Designing a minibinder for a Bacteroidales acyl carrier protein

Our target is an acyl carrier protein from Bacteroidales, with this sequence: MEFDEIKAIAFMRANSGIDTTAYDDDQLLNIIDIIWDFYEENGLLDIDADEEMDDEEDILDDLVAYATRMLKKDKQAKVDSLHIKPLIEAEIAYEQTLEPS

We start from this minibinder: SAERELERLLAGISDPKKLELIAAIQKQAWFILRHEQRKYGFVSEEYAEELIRELTEKYAREAREREGIEMSREQLERIIRALVYFLAEWQAQ

Structure prediction before any mutation:
Amino acid sequence: MEFDEIKAIAFMRANSGIDTTAYDDDQLLNIIDIIWDFYEENGLLDIDADEEMDDEEDILDDLVAYATRMLKKDKQAKVDSLHIKPLIEAEIAYEQTLEPS
Amino acid sequence: SAERELERLLAGISDPKKLELIAAIQKQAWFILRHEQRKYGFVSEEYAEELIRELTEKYAREAREREGIEMSREQLERIIRALVYFLAEWQAQ
Repeated sequence: MEFDEIKAIAFMRANSGIDTTAYDDDQLLNIIDIIWDFYEENGLLDIDADEEMDDEEDILDDLVAYATRMLKKDKQAKVDSLHIKPLIEAEIAYEQTLEPS
Repeated sequence: SAERELERLLAGISDPKKLELIAAIQKQAWFILRHEQRKYGFVSEEYAEELIRELTEKYAREAREREGIEMSREQLERIIRALVYFLAEWQAQ
């Protein structure tokens, strides 16, 4: 199934476990873009990448740290630091729904 | 179709070590192809063929290094090709 940003945002609102009414769609889209930038910048698209990926929890921690850093650099991105991890986890869960079984 | 070809190629494989290798290939190909599809809106045949080549080289090496996996490079390439085109079609839906 194709990744759909509108559906991803809706999934994040429904499944993050936090109140997202404070965030508009552009703020959530920015988080989505940061996640995909992380995939590209951390060599996760490299054929040899998964030889070094032996713990998915370490990758999530690295991604949350990356997103926290990126959101602090963006003066207009006003996302509560406590919401970053749940929002990321919800986006990743959306991605998992797109996989063939 | 790529899905039919993939099903045909996998029909005779019951070895857990081979199935584990194939699952690893599918997971990596899925991740790479999804990123390409999202970034550009399509996966070109040129990109798919390069990915097939790179995956075949990596996993042919891994199959040789793992004891008990007897799969020719040719058979592996056929499986990877069918996987890549199946996944590219899947995520374009």

Every structure and every change in binding that follows is a computed prediction, and none has been measured.

Our first trial is Q28->E, and the prediction is that the starting design remains the better binder by far. Q28, on the binder's second helix, packs against the target's I47 and hydrogen bonds to the backbone of D46 and I47. The variant has no reliable bound structure. Glutamate cannot donate a hydrogen bond as glutamine can, and its charge may be unwelcome beside this acidic loop.

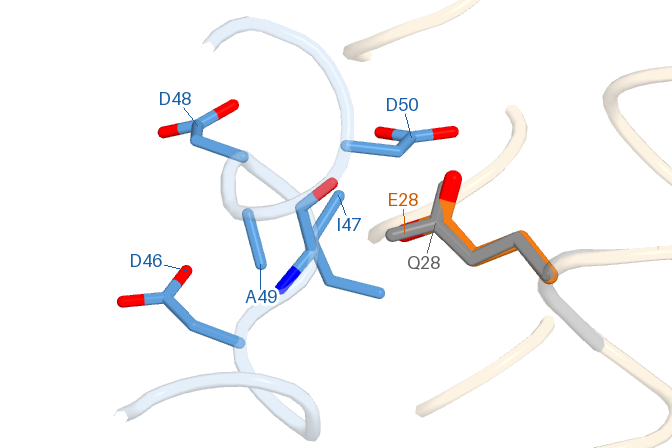
Q28->E laid onto the earlier pose near target residues D46 to D50, with the old side chain gray, the new one orange and the target's residues blue. Only one of the repeated predictions is pictured each time, with dashes for its possible hydrogen bonds; the discussion ignores those that don't recur across predictions.

If the binder takes on F86->M, its engagement with the target is predicted to be badly impaired. F86, on the fourth helix, rests against the target's P100, and with methionine we get no trustworthy pose. Aromatic rings stack well on proline, and a flexible chain is probably a poor substitute for that flat face.

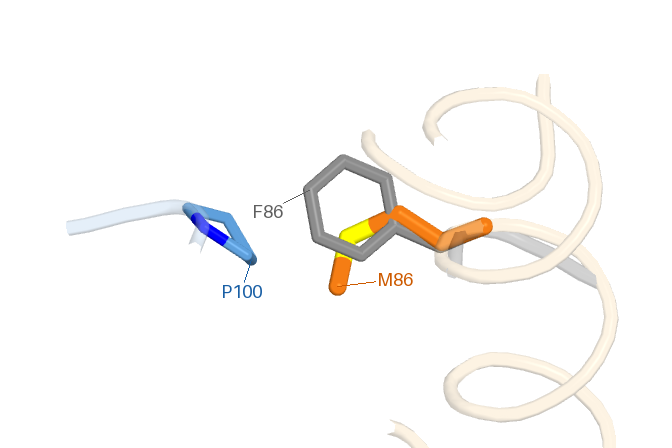
F86->M laid onto the earlier pose, beside the target's P100.

The Q26->R variant is predicted to bind more strongly. On the second helix, glutamine only grazes the target's P100, while arginine brushes both P100 and S101. Such light contact explains little, but a long, positive side chain plausibly suits the tail of so acidic a target. We carry R26 forward.

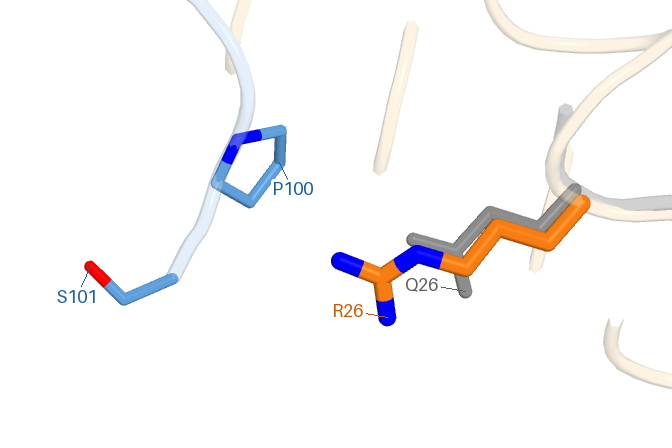
Q26->R beside the target's P100 and S101.

After E54->R, the binder is expected to hold on about as tightly as the best design so far. Both side chains pack against the target's I47 from the third helix. Since reversing the charge makes so little difference, the contact probably comes from the carbon stem they share. We keep E54.

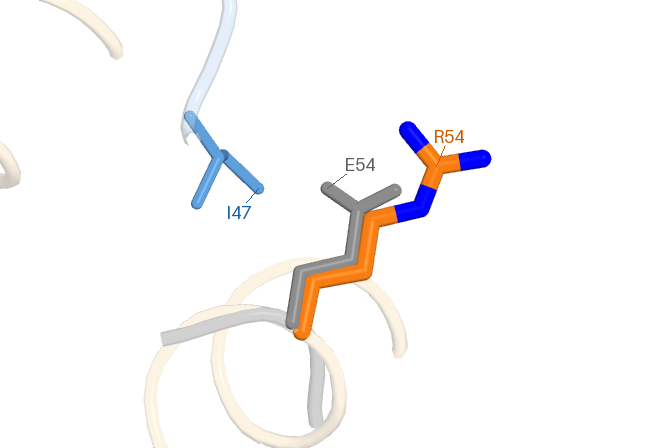
E54->R beside the target's I47.

Following R26->I, the binder is predicted to bind far less tightly. Arginine's light touch on the target's P100 and S101 gives way to a complex that cannot be modelled with confidence. Isoleucine is short and branched, and it may be that losing both reach and a polar tip is costly here.

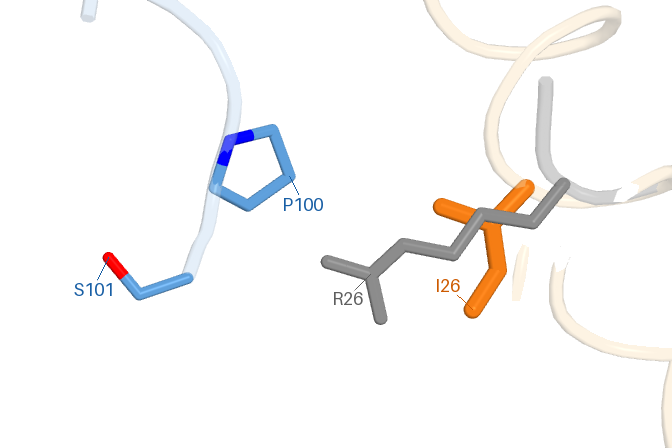
R26->I beside the target's P100 and S101.

If R26->F goes ahead, the best design so far is expected to remain the better binder. Phenylalanine actually packs against the target's P100, which arginine only skims, but it no longer touches S101. So closer packing need not be an improvement, and the ring apparently cannot make up for the charge or hydrogen bonding it gives away.

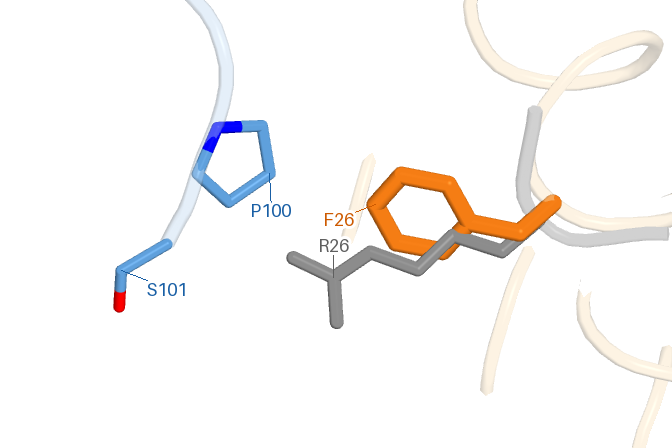
R26->F beside the target's P100 and S101.

With R26->T, modelled engagement with the target suffers greatly. No dependable pose emerges, so we cannot say what replaces the contacts with the target's P100 and S101. Threonine is polar, but it is short and uncharged, which suggests that polarity alone is not enough.

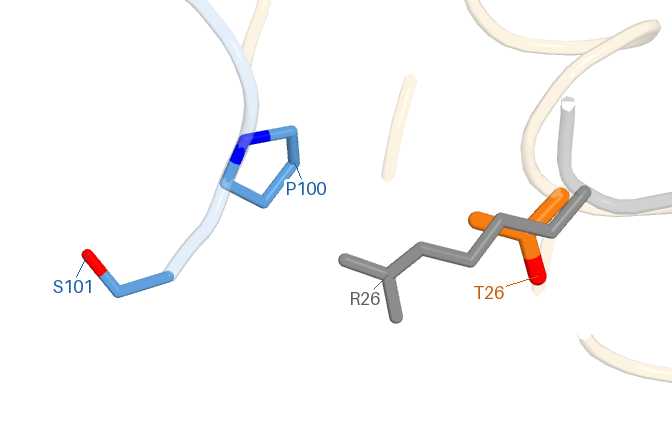
R26->T beside the target's P100 and S101.

The R38->I variant is computed to bind much less strongly. R38, on the second helix, does two jobs, packing against the target's F3 and W36 and forming salt bridges with E5 and D33. Isoleucine offers a greasy surface but nothing for the two acids, a likely reason why the variant has no convincing placement on the target.

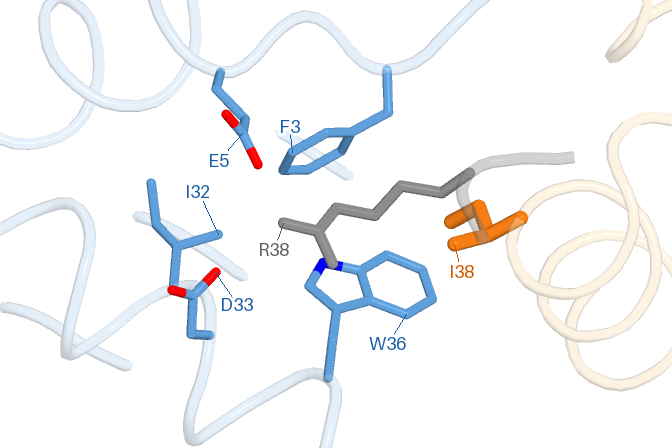
R38->I with the target's F3, E5, I32, D33 and W36.

After E54->W, the binder's predicted hold is far looser than that of the best design so far. Glutamate packs on the target's I47, while tryptophan leaves the pose uncertain. Arginine is tolerated here, so I would infer that a flexible chain fits beside this loop and a broad, rigid ring does not.

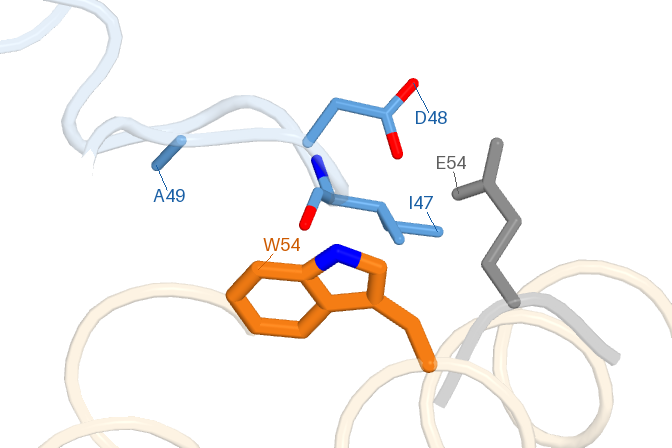
E54->W beside the target's I47, D48 and A49.

Following R26->L, the binder is expected to bind much less tightly. Again no credible pose takes the place of the one in which arginine reaches the target's P100 and S101. Leucine favors helices, so poor helix formation is unlikely to explain every loss at this position. The replacements all lack arginine's long reach to a charged tip.

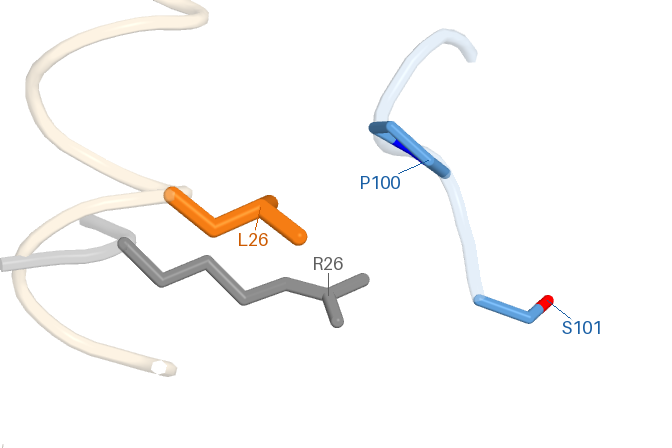
R26->L beside the target's P100 and S101.

If Q91->F goes ahead, the best design so far wins by a wide margin in the prediction. Q91, at the end of the fourth helix, makes a backbone-to-backbone hydrogen bond with the target's E2. Phenylalanine could in principle make the same bond, yet the complex becomes uncertain. The contacts do not explain this, though a bulky nonpolar side chain may disturb the pairing.

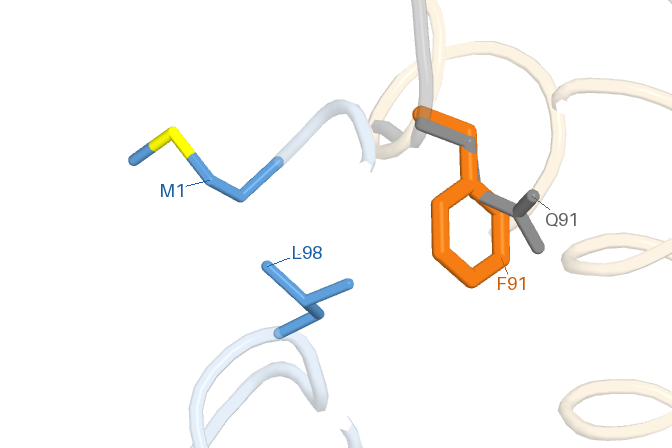
Q91->F near the target's M1 and L98.

If the binder takes on L51->M, its engagement is expected to be preserved. Leucine and methionine both just graze the target's I47 from the third helix, as we might expect of a mild swap at the edge of an interface. The binder's I32 also picks up packing on I47, without a clear benefit. L51 stays.

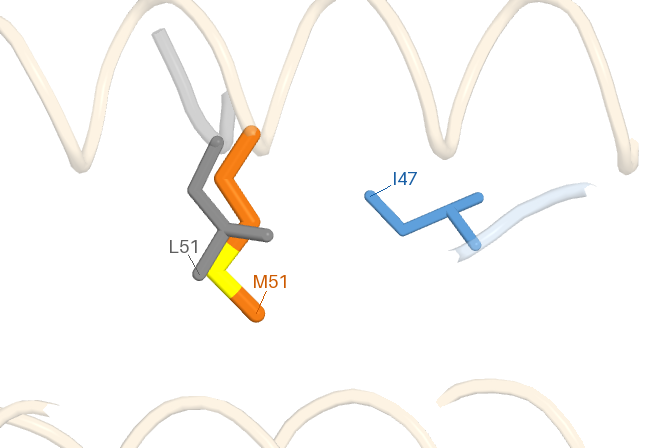
L51->M beside the target's I47.

The R34->V variant is predicted to bind more strongly. Arginine, on the second helix, packs on the target's W36, and its salt bridge to E95 in the starting design is already absent from the best design so far. Valine packs on both W36 and F3. Elsewhere, the binder's F31 gains contact with W36, its Q37 packs on E2, and its I32 shifts from L45 to I47, while its K39 loses a salt bridge to E40. A compact hydrophobic residue seems to let the helix settle against the aromatic patch. We carry V34 forward along with R26.

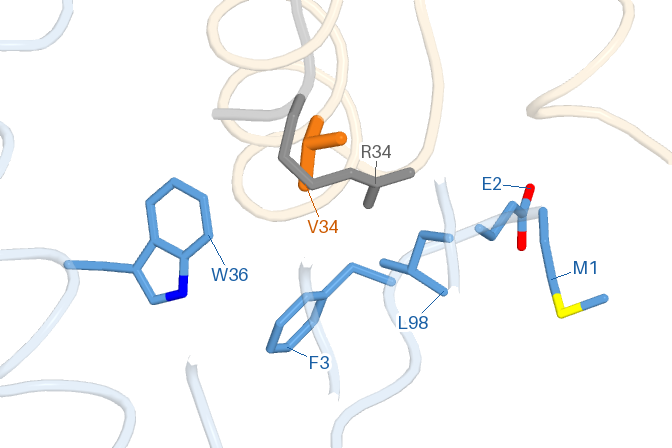
R34->V with the target's M1, E2, F3, W36 and L98.

After Q75->E, the binder should hold on about as tightly as the best design so far, according to the prediction. Neither residue makes steady contact with the target from this spot on the fourth helix. Compare that with the same swap at position 28, where an added negative charge seems to matter because it faces the target. We keep Q75.

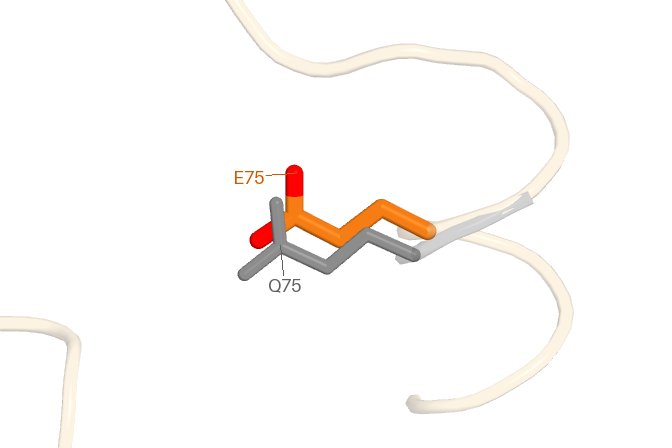
Q75->E, with no target residue close enough to be drawn.

Following Q91->I, the binder is predicted to bind less tightly. In the best design so far, Q91 makes backbone hydrogen bonds with the target's M1 and E2 and also packs on E2. Isoleucine keeps only the bond to E2. The binder's V34 also loses F3 and W36, and its I32 loses I47. As with phenylalanine, a bulky nonpolar residue seems to unsettle this end of the interface, perhaps shifting the whole binder.

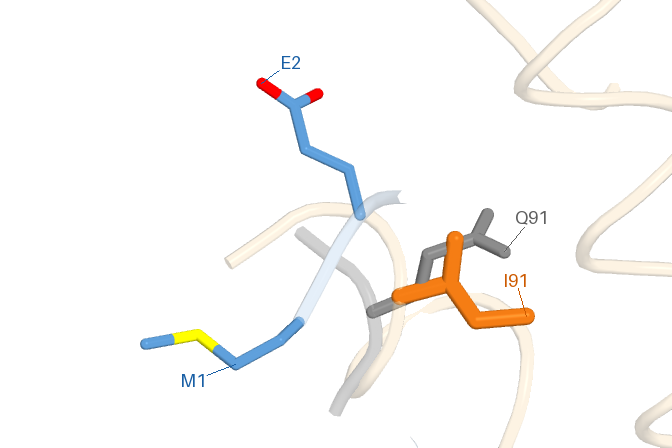
Q91->I beside the target's M1 and E2.

If F31->M goes ahead, the best design so far is predicted to be outperformed. Phenylalanine, on the second helix, packs on the target's W36, Y39, L44 and L45. Methionine keeps only W36 and Y39, but the binder's neighboring I32 regains L45. A slimmer, more adaptable side chain may let the two residues share this hydrophobic surface more comfortably. We carry M31 forward.

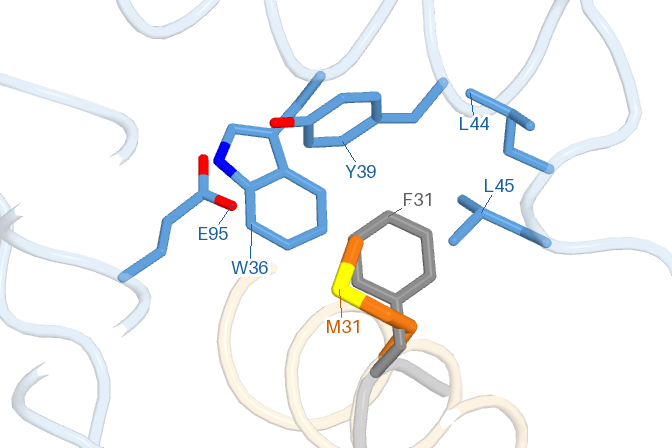
F31->M with the target's W36, Y39, L44, L45 and E95.

Our best design overall therefore carries Q26->R + R34->V + F31->M. It is predicted to bind far better than the starting design, and its interface is modelled with confidence. Here is its sequence: SAERELERLLAGISDPKKLELIAAIRKQAWMILVHEQRKYGFVSEEYAEELIRELTEKYAREAREREGIEMSREQLERIIRALVYFLAEWQAQ

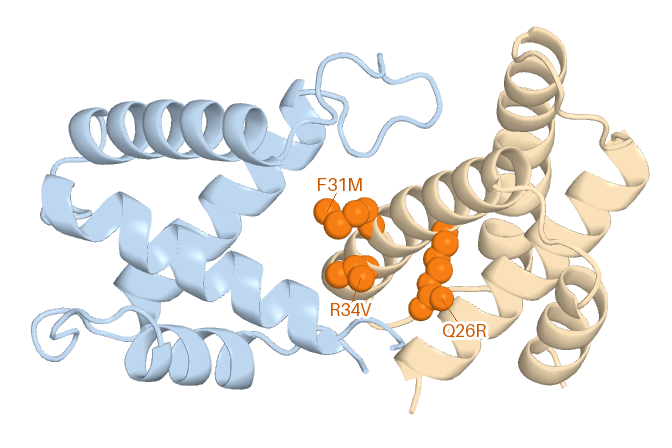
The whole final complex, with the target pale blue, the binder pale orange and the side chains that differ from the start as orange spheres.

So what does this target want from a binder? At the center, the predictions favor modestly sized hydrophobic side chains, with the binder's M31 and V34 covering the target's F3, W36 and Y39, and its I32 meeting L45 and I47. Beside them they favor arginine at 38, which packs on aromatic rings and pairs with the acids E5 and D33. Along the target's I47 loop, they favor glutamine at 28 to bond with the backbone, and a flexible side chain of either charge at 54.

At the target's tail, the predictions favor an aromatic ring at 86 against P100, and arginine at 26, which in the final model hydrogen bonds to the P100 backbone. The binder's W30 and W90 also pack on this tail, though no trial tests them. At the other end of the target, glutamine at 91 is favored for the backbone pairing with M1 and E2.

The predictions weigh against an acid at 28, short or nonpolar residues at 26, isoleucine at 38, tryptophan at 54, methionine at 86 and bulky nonpolar residues at 91. And as positions 26 and 31 suggest, a side chain that packs more extensively does not necessarily make a better predicted binder.